# Side-chain replacements in an antibody Fv against an Actinoplanes adhesin domain-containing protein

The target is an adhesin domain-containing protein from Actinoplanes.

Target sequence: MSGDRTTAVLSLRDAASRIDIRLVTLRGQLYRISTPAGSGFTPRVTGSAGTVRLALTPTGTDGPEQVQILLNRAVRWDLRLPAGAGEQHLDLGSGTIRRVALGAGAGLVRVRLPRPSGPVPITVTGAVGELVLSVPRATGVRLLLRGGAGSVTLPGSPPVAAGPGSILRSGGTNPARYSLDVAAPAGTVRVRRR

Starting Fv, numbered sequentially along its heavy (H:) and light (L:) chains: VH: EVQLVESGGGLVQPGGSLRLSCAASGFTISSHGIHWVRQAPGKGLEWVASISEGGSFTYYADSVKGRFTISADTSKNTAYLQMNSLRAEDTAVYYCARRLDIDKGPPVNYFAYWGQGTLVTVSS VL: DIQMTQSPSSLSASVGDRVTITCRASQSDVYTVAWYQQKPGKAPKLLIYSTFLLQSGVPSRFSGSRSGTDFTLTISSLQPEDFATYYCQQGVTRRPTFGQGTKVEIK

Structure prediction before any mutation:
Amino acid sequence: MSGDRTTAVLSLRDAASRIDIRLVTLRGQLYRISTPAGSGFTPRVTGSAGTVRLALTPTGTDGPEQVQILLNRAVRWDLRLPAGAGEQHLDLGSGTIRRVALGAGAGLVRVRLPRPSGPVPITVTGAVGELVLSVPRATGVRLLLRGGAGSVTLPGSPPVAAGPGSILRSGGTNPARYSLDVAAPAGTVRVRRR
Amino acid sequence: EVQLVESGGGLVQPGGSLRLSCAASGFTISSHGIHWVRQAPGKGLEWVASISEGGSFTYYADSVKGRFTISADTSKNTAYLQMNSLRAEDTAVYYCARRLDIDKGPPVNYFAYWGQGTLVTVSS
Amino acid sequence: DIQMTQSPSSLSASVGDRVTITCRASQSDVYTVAWYQQKPGKAPKLLIYSTFLLQSGVPSRFSGSRSGTDFTLTISSLQPEDFATYYCQQGVTRRPTFGQGTKVEIK
Repeated sequence: MSGDRTTAVLSLRDAASRIDIRLVTLRGQLYRISTPAGSGFTPRVTGSAGTVRLALTPTGTDGPEQVQILLNRAVRWDLRLPAGAGEQHLDLGSGTIRRVALGAGAGLVRVRLPRPSGPVPITVTGAVGELVLSVPRATGVRLLLRGGAGSVTLPGSPPVAAGPGSILRSGGTNPARYSLDVAAPAGTVRVRRR
Repeated sequence: EVQLVESGGGLVQPGGSLRLSCAASGFTISSHGIHWVRQAPGKGLEWVASISEGGSFTYYADSVKGRFTISADTSKNTAYLQMNSLRAEDTAVYYCARRLDIDKGPPVNYFAYWGQGTLVTVSS
Repeated sequence: DIQMTQSPSSLSASVGDRVTITCRASQSDVYTVAWYQQKPGKAPKLLIYSTFLLQSGVPSRFSGSRSGTDFTLTISSLQPEDFATYYCQQGVTRRPTFGQGTKVEIK
């Protein structure tokens, strides 16, 4: 698989209590999706040729509504989660990301990001209680907080409140960076280095 | 403007039946689902039943399962709670509620909209 | 079912006091809560959702926080209209549960 020509889209149109996405080694597979025993929903995949459209169909039970999504790390991913979740855990550090788009609201969004090879947009259109970004050392991050945040913590800095429209930066002027655009209010935002 | 109006409360004998209504306006009940939460006099809040958006799935607290049935009539934009085999411990104010809009927080049951409540008294 | 253990069950406070109410979830699967205010004879009013976010029209003296499965509602400077009963609530499963309530009283 070649670099920029081998890309895929994951689109998860339905909500969950918890969404776990991890970029991992998958031999001969593009993805693997699982739910706990007794799950409150069943995953169904449609789409073709580099587009994975995931739906979560209720089973009618009151079992767990959690989904684990393993994605082949050899592929550059465009992640689209329009429906939101209670928790979104995106462990992307072992692979390559083209963009991340989070649509509806979430309680907790935790994203572990890889070293970027160019500009990577991350958008959040719904309100988020807690947003945590983990980036490699010397990685640039630009935050645009259109709805503001009650508290923002950047590496090596104390927490500060951010009014609507605030722009905050970490990691200097490196052009290979993450641009985070948060359109709705956030409770807390943390950027951590690893 | 989202509004919810409960009706159908009253006095009923143990073992009796009662049907509560929740008339919705400002949204369609097929798009958000409806939840019933009750509060016994001087007590806290207890979730009772839910009907999913689209109406395909219903969920019940263990205390009412098998006795209560939640339903919806989308043509009237109204949800119902059919309460059978009523017991003294079912005495409460019954609220219908709708969750927060999907863009405001996680897609979980946080109740941003409540009706005024309707009192159900189960007594000899 | 997931239990939400709220403390204290009641407290007495004066206008201007800092008030803290704690809610502990019985399971680690609870990662976010809502807080409600209820006055006698009225329906509950949503104050905080997603643990940290203020509902529209709620004064900034209300705030929420989390440490593990412990969730806290804080009123930084209590006002006369804040004397009420407060409930925490989890909605992680299709079976939401509420804390027992905390009555905040004058004095």

All structures and effects described here come from computation, not experiment.

## Trial 1: L:Ser50→Thr and L:Phe52→Leu

With L:Ser50→Thr and L:Phe52→Leu, the predicted association is much weaker than that of the template, the best design so far. Both positions lie in CDR-L2. L:Ser50 grazes target residues Ala106, Gly107 and Gly129 (target residues carry no prefix), while L:Phe52 rests on Gly129, Glu130 and Thr188. The variant has no reliable modelled placement. Either added branching near the target's loops or loss of the flat ring could be responsible.

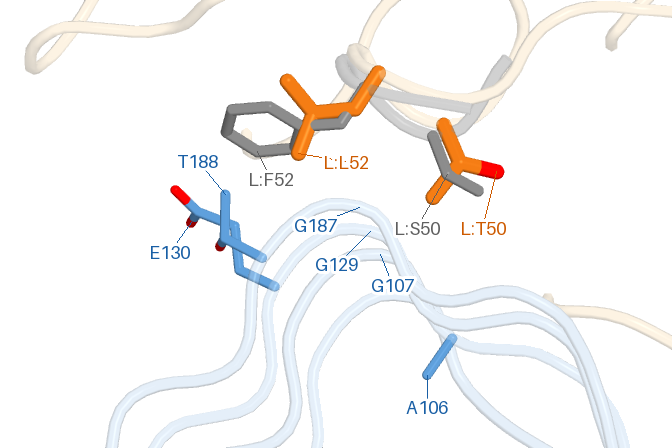
L:Ser50→Thr and L:Phe52→Leu beside target Ala106, Gly107, Gly129, Glu130 and Thr188, with old side chains gray, new ones orange and target residues blue. Here and below, any dashes link polar atoms that lie close in one sampled model; the text goes by what most predictions agree on, which may be fewer bonds.

## Trial 2: L:Val92→Ile

The L:Val92→Ile form is predicted to perform better than the template. In CDR-L3, valine only brushes Ser17, and the longer isoleucine also reaches lightly to Glu87. Elsewhere, H:Tyr59 gains packing on Asp62 and L:Tyr31 on Leu108, although hydrogen bonds to the backbone of Ser17, Gly105 and Ala127 disappear. The extra carbon may reseat the Fv, but these mixed changes do not clearly explain the gain. This variant becomes the template.

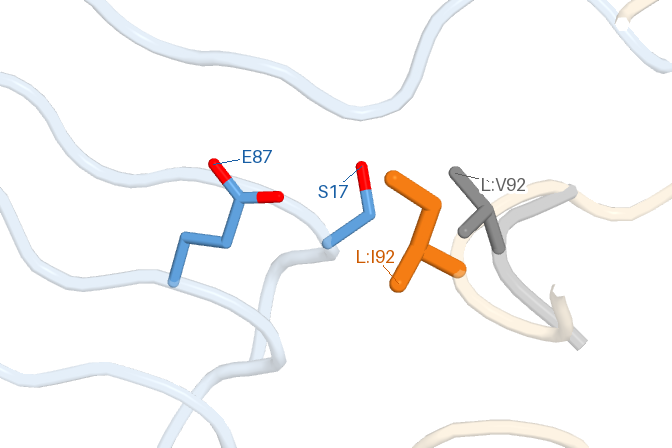
L:Val92→Ile beside target Ser17 and Glu87.

## Trial 3: H:Tyr59→Leu and L:Phe52→Leu

The binder with H:Tyr59→Leu and L:Phe52→Leu is expected to bind far less avidly than the template. H:Tyr59, in CDR-H2, lies against Thr61 and Asp62, and L:Phe52 covers Gly129, Glu130, Gly187 and Thr188. Without the two rings, no dependable complex emerges. Aromatic faces plausibly suit these glycine-rich surfaces better than branched leucine does. L:Phe52→Leu is shared with trial 1, which makes it a suspect, but neither trial isolates it.

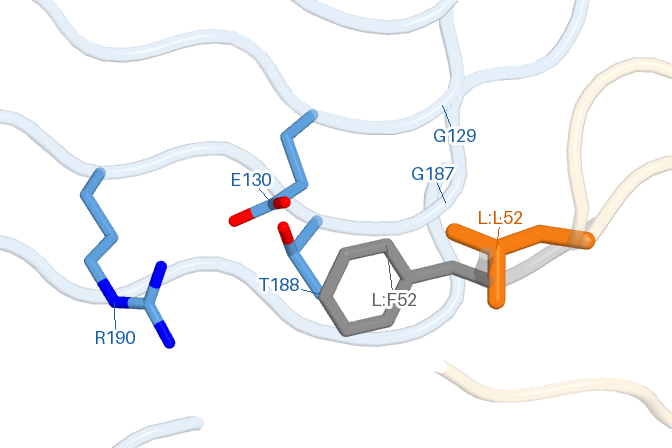
L:Phe52→Leu beside target Gly129, Glu130, Gly187, Thr188 and Arg190.

## Trial 4: H:Pro107→Ala

Given H:Pro107→Ala, computed binding drops sharply. This CDR-H3 proline nestles against Ala15, Gly84 and Ala85, whereas alanine only skims Ser17. L:Arg94 also loses its packing on Asp62. Proline offers both a nonpolar ring and a restrained backbone, and this version of the loop appears to depend on one or both. The template is retained.

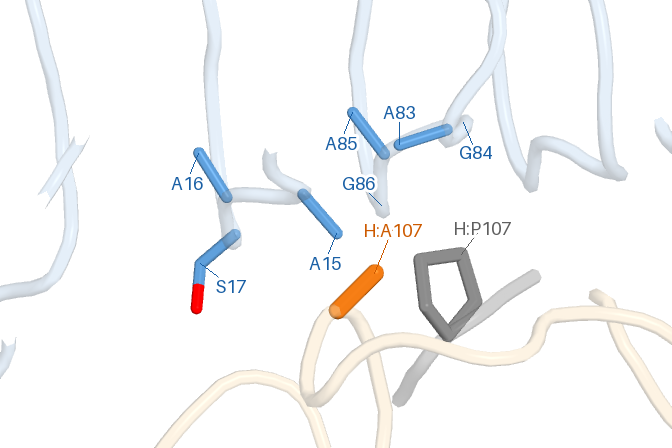
H:Pro107→Ala beside target Ala15, Ala16, Ser17, Gly84 and Ala85.

## Trial 5: H:Phe57→Tyr and L:Asp29→Asn

With H:Phe57→Tyr and L:Asp29→Asn in place, the Fv is predicted to bind much worse. In CDR-H2, tyrosine preserves the phenylalanine's packing on Pro58 and Gly60 and adds a hydrogen bond to the Pro58 backbone. In CDR-L1, asparagine sits as loosely by Gln66 and Glu87 as aspartate does. H:Ile102 even recovers its backbone bond to Gly105. The contacts do not account for the loss, and neither replacement is kept.

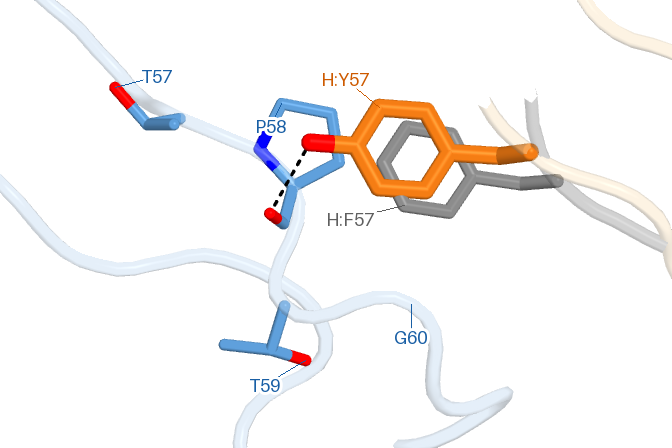
H:Phe57→Tyr beside target Thr57, Pro58, Thr59 and Gly60.

## Trial 6: H:Pro106→Tyr

Relative to the template, H:Pro106→Tyr greatly weakens the predicted association. The compact CDR-H3 proline lies on Ala106 of the target, and the tyrosine variant cannot be placed with confidence. A large ring may find too little room against this loop, or may redirect CDR-H3.

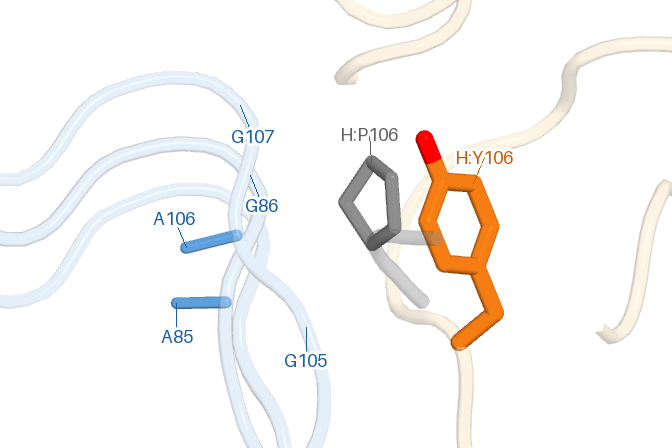
H:Pro106→Tyr, with the variant laid onto the earlier pose, beside target Ala85, Gly86, Gly105, Ala106 and Gly107.

## Trial 7: L:Ser50→Gly

The L:Ser50→Gly form performs far worse than the template in the prediction, and its position on the target becomes uncertain. Serine's slight contact with Ala106, Gly107 and Gly129 gives little warning of so large an effect. Glycine removes the side chain and frees the backbone, so serine may help hold CDR-L2 in shape.

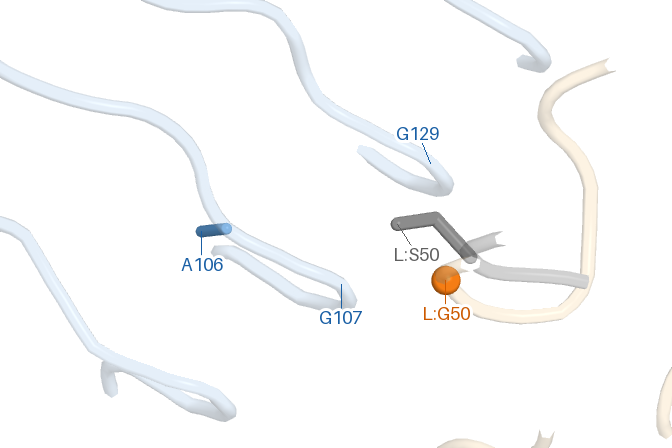
L:Ser50→Gly beside target Ala106, Gly107 and Gly129.

## Trial 8: H:Lys104→Arg and H:Pro106→Gly

The binder with H:Lys104→Arg and H:Pro106→Gly is expected to bind far more avidly than the template. Lysine hardly reaches Ala127, whereas arginine lies against Ala83 and forms a backbone-to-backbone hydrogen bond with it. Glycine gives up the proline's packing on Ala106 and sits lightly by Ala15. H:Asp103 now packs on Ala15 and Gly84, and H:Ile102 regains its backbone bond to Gly105, while L:Arg94 loses its packing on Asp62.

One reading is that glycine lets CDR-H3 settle into a new shape against the target's exposed backbone. The credit belongs to the pair, and both replacements pass into the new template.

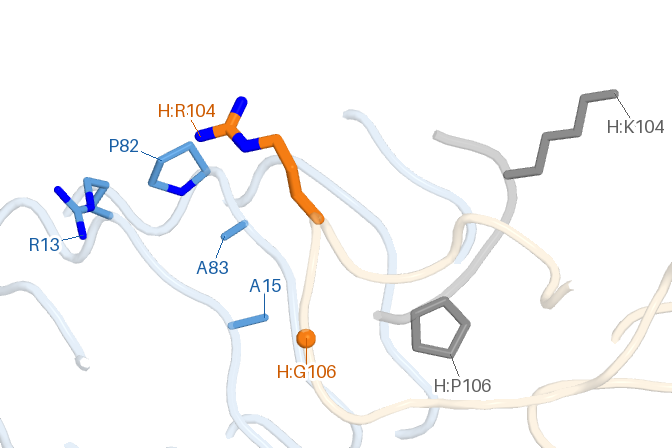
H:Lys104→Arg and H:Pro106→Gly, with the old binder laid onto the new pose, beside target Arg13, Ala15, Pro82 and Ala83.

## Trial 9: L:Ser50→Glu

With L:Ser50→Glu, predicted binding falls steeply, and no trustworthy arrangement is found. Ala106, Gly107 and Gly129, which border the serine, offer no positive charge to a carboxylate. Glutamate is probably too long for the space, too costly to strip of water, or both.

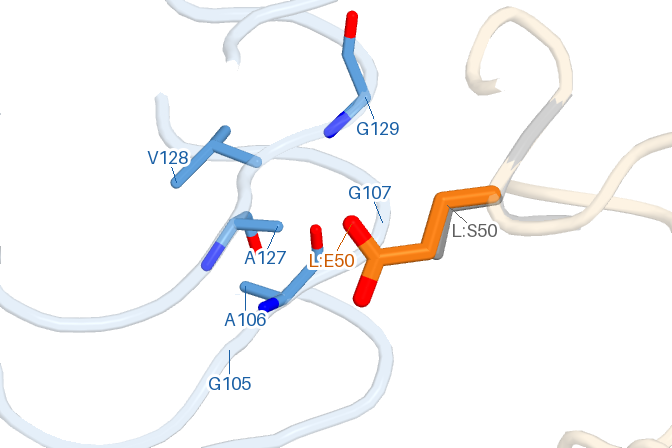
L:Ser50→Glu, with the variant laid onto the earlier pose, beside target Gly105, Ala106, Gly107, Ala127 and Gly129.

## Trial 10: L:Asp29→Thr and L:Ser50→Asp

Carrying L:Asp29→Thr and L:Ser50→Asp, the Fv is modelled as a much poorer binder than the template. L:Asp29 is loosely adjacent to Arg18, Gln66 and Glu87, and threonine stays near only Glu87. L:Asp50 packs on Gly107 and L:Tyr31 gains Gly86, but H:Ile102 loses its bond and packing with Gly105, and H:Asp103 leaves Ala15. An unpaired charge at L:50 would fit the glutamate result. However, trial 5 also removes L:Asp29, so either replacement may contribute.

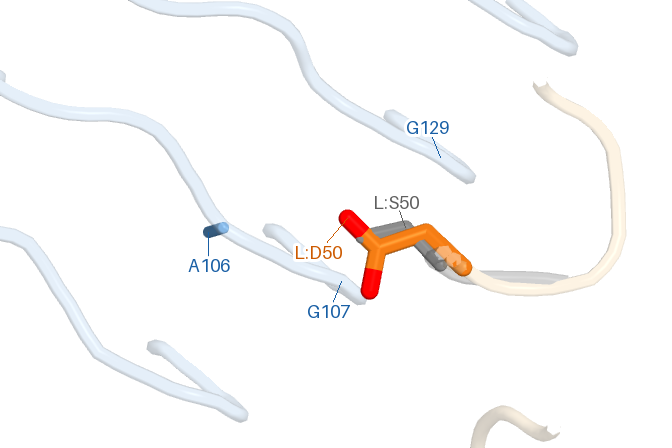
L:Ser50→Asp beside target Ala106, Gly107 and Gly129.

## Trial 11: H:Phe57→Tyr and H:Pro107→Ala

Together, H:Phe57→Tyr and H:Pro107→Ala leave the predicted association about unchanged. Tyrosine keeps the packing on Pro58 and Gly60. H:Pro107 in this template meets Ala15, Ala16, Ser17 and Glu65, and alanine retains Ala15 and Ala16. L:Leu53 gains packing on Gly187, and L:Arg94 on Asp62. The contrast with trial 4 suggests that the remodelled CDR-H3 depends less on this proline, although compensation by the tyrosine is not excluded. The template stays.

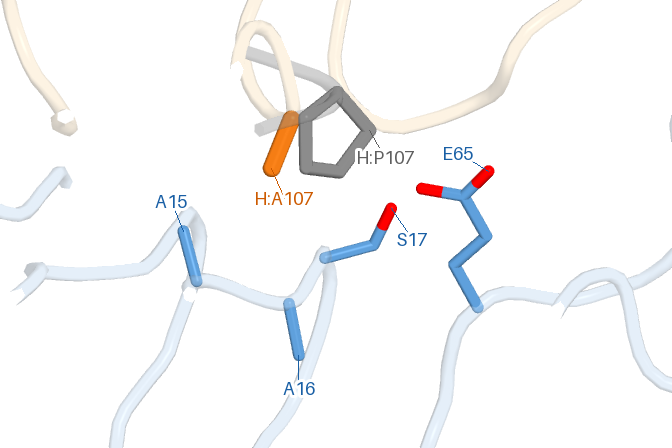
H:Pro107→Ala beside target Ala15, Ala16, Ser17 and Glu65.

## Trial 12: H:Tyr59→Lys

Against the target, the H:Tyr59→Lys form is computed to fare far worse than the template. Tyrosine packs on Thr61 and Asp62, and although lysine could in principle pair with that aspartate, the variant yields no credible complex. Taken with the leucine variant of trial 3, this suggests that the broad ring matters more here than an added positive charge.

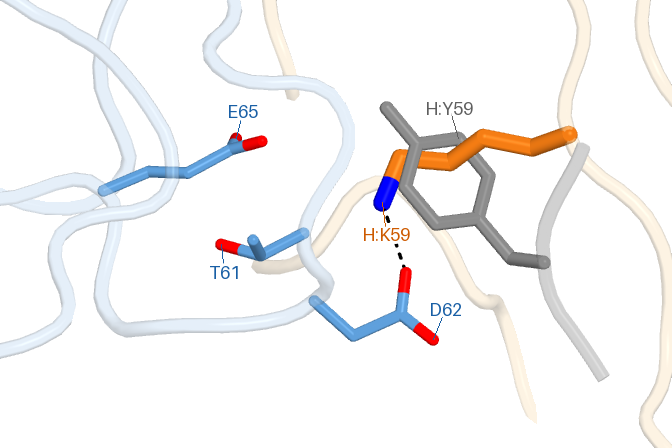
H:Tyr59→Lys beside target Thr61, Asp62 and Glu65.

## Trial 13: H:Phe57→Tyr

The binder with H:Phe57→Tyr alone is predicted to bind about as avidly as the template. Either ring covers Pro58 and Gly60, and the hydroxyl brings no evident benefit. Elsewhere, H:Asp103 trades packing on Ala15 for a backbone bond to Ala127, and H:Pro107 gains Gly84 and Ala85. H:Ile102 loses packing on Gly105, and the H:Lys65 salt bridge to Asp62 opens. This neutral result casts suspicion on L:Asp29→Asn in trial 5, though the template there is different.

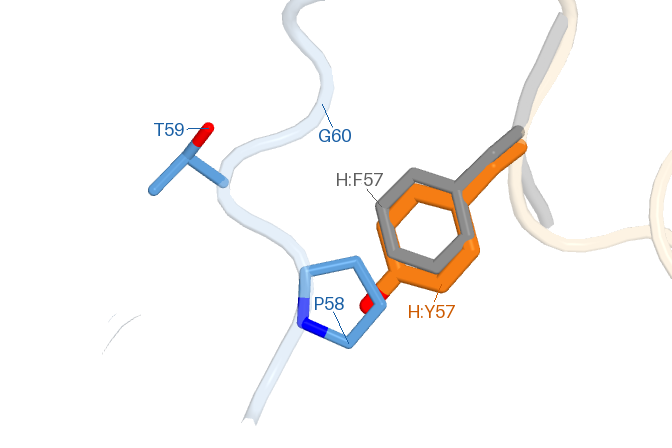
H:Phe57→Tyr beside target Pro58, Thr59 and Gly60.

## Trial 14: H:Phe57→Ile and L:Ile92→Leu

Given H:Phe57→Ile and L:Ile92→Leu, modelled binding stays roughly level. H:Ile57 holds Pro58 but no longer covers Gly60. L:Leu92 keeps the isoleucine's backbone hydrogen bond to Ser17 and adds packing on Gly86 and Glu87. CDR-H3 shifts much as in trial 13, with H:Asp103 also leaving Gly84. Both sites may accept various nonpolar side chains, or a loss at one may offset a gain at the other. Neither replacement is adopted.

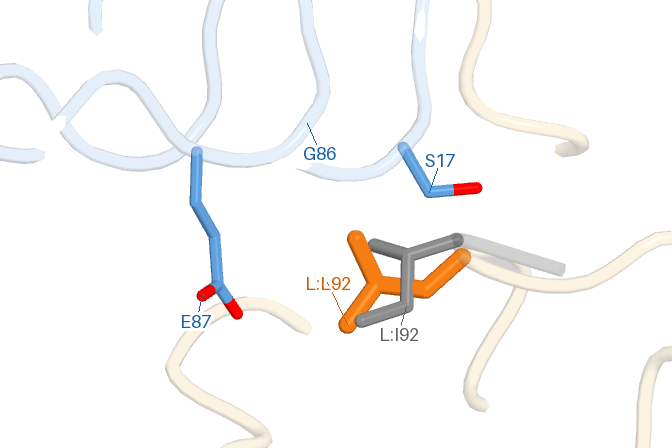
L:Ile92→Leu beside target Ser17, Gly86 and Glu87.

## Trial 15: H:Arg104→Gly and H:Pro107→Ala

With H:Arg104→Gly and H:Pro107→Ala, the Fv is expected to bind much worse, and its placement is unresolved. The replacements remove the side chain lying on Ala83 and the ring lying on Ala15, Ala16, Ser17 and Glu65. Alanine is tolerated in trial 11, which points toward the glycine or the combination. With H:Gly106 already present, the loop may become too flexible.

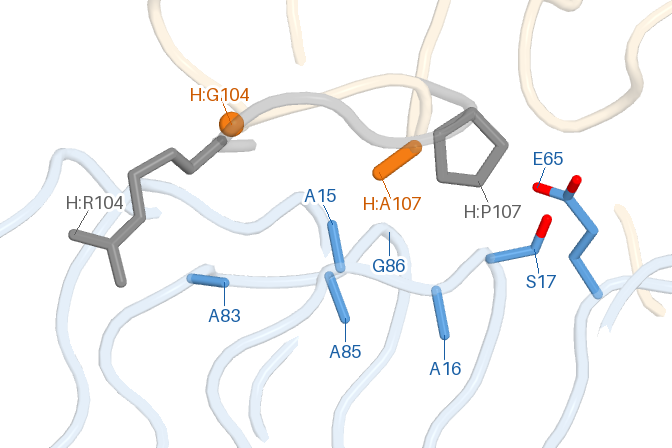
H:Arg104→Gly and H:Pro107→Ala beside target Ala15, Ala16, Ser17, Glu65 and Ala83.

## Trial 16: H:Arg104→Tyr and L:Tyr49→Phe

Relative to the template, H:Arg104→Tyr with L:Tyr49→Phe makes little difference to the predicted association. H:Tyr104 abandons Ala83 and lies loosely near Gly105, Ala106, Ala127 and Pro185. At framework position L:49, either ring just brushes Ala127. H:Ile102 moves its packing from Gly105 to Ala104, H:Asp103 exchanges Ala15 for a backbone bond to Ala127, and H:Pro107 gains Gly84. The H:Lys65 salt bridge is lost. Arginine's charge and its contact with Ala83 thus seem dispensable when the loop finds other support. The template stands.

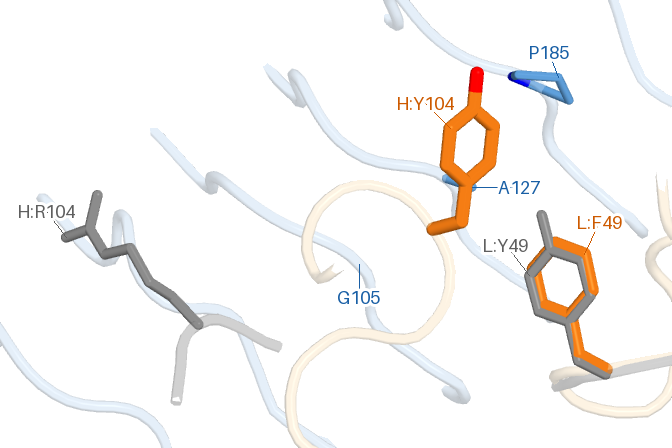
H:Arg104→Tyr and L:Tyr49→Phe, with the old binder laid onto the new pose, beside target Gly105, Ala127 and Pro185.

## Trial 17: L:Ser50→Asn

The L:Ser50→Asn form is predicted to perform on a par with the template. Where serine makes only glancing contact, asparagine hydrogen-bonds to the Ala106 backbone and packs on Gly107. CDR-H3 shifts and the H:Lys65 salt bridge opens, as in trial 13. Asparagine is close to aspartate in size but is neutral and can donate hydrogen bonds, which plausibly suits this exposed backbone. With no net gain, serine stays.

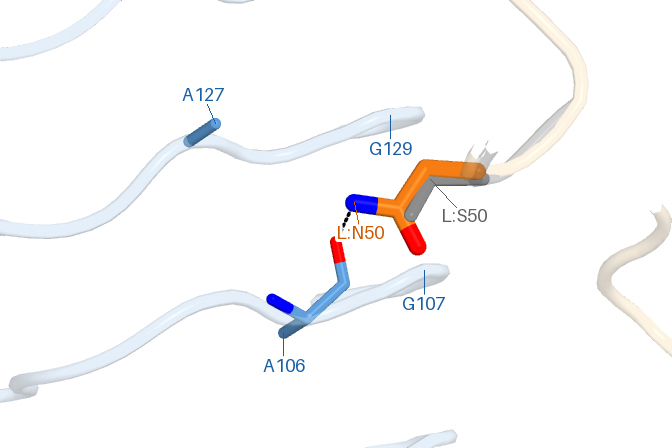
L:Ser50→Asn beside target Ala106, Gly107, Ala127 and Gly129.

## The resulting design

The best design is the template from trial 8, carrying L:Val92→Ile, H:Lys104→Arg and H:Pro106→Gly. Its interface is modelled with confidence, and its predicted binding is far better than that of the starting Fv.

Final sequence: VH: EVQLVESGGGLVQPGGSLRLSCAASGFTISSHGIHWVRQAPGKGLEWVASISEGGSFTYYADSVKGRFTISADTSKNTAYLQMNSLRAEDTAVYYCARRLDIDRGGPVNYFAYWGQGTLVTVSS VL: DIQMTQSPSSLSASVGDRVTITCRASQSDVYTVAWYQQKPGKAPKLLIYSTFLLQSGVPSRFSGSRSGTDFTLTISSLQPEDFATYYCQQGITRRPTFGQGTKVEIK

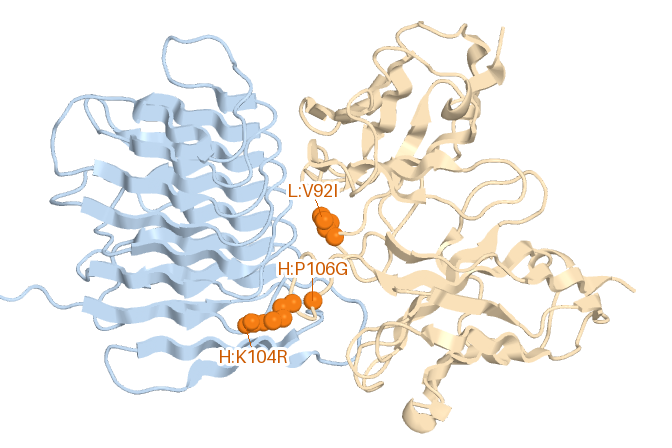
The whole final complex, with the target pale blue, the binder pale orange and side chains that differ from the start as orange spheres.

## What the target asks of a binder

The site consists largely of loops rich in glycine and alanine, and the predictions favor close packing and backbone hydrogen bonds against them. In CDR-H3, H:Ile102 bonds to Gly105, H:Asp103 lies on Ala15 and Gly84, and H:Arg104 bonds to Ala83. The favored combination pairs glycine at H:106 with a large side chain at H:104. Proline is the safer choice at H:107, where tolerance of alanine depends on context.

Rings are favored at H:59, over Thr61 and Asp62, and more tentatively at L:52, over Gly129 and Glu130. H:57 accepts phenylalanine or tyrosine against Pro58, and L:92 prefers isoleucine to valine. Isoleucine at H:57 and leucine at L:92 are tolerated together. L:50 suits a small, neutral, polar residue, either serine or asparagine.

L:Tyr31 and L:Leu53 supply further packing. Salt bridges join L:Arg66 to Glu130, L:Arg94 to Glu65, and L:Arg95 and H:Lys65 to Asp62. None of these binder residues is varied, so their importance is inferred from the model alone.

The predictions disfavor glycine or acidic residues at L:50, lysine at H:59, tyrosine at H:106, and glycine at H:104 together with alanine at H:107. They also advise caution in replacing L:Asp29, and show that an extra contact does not always improve predicted binding.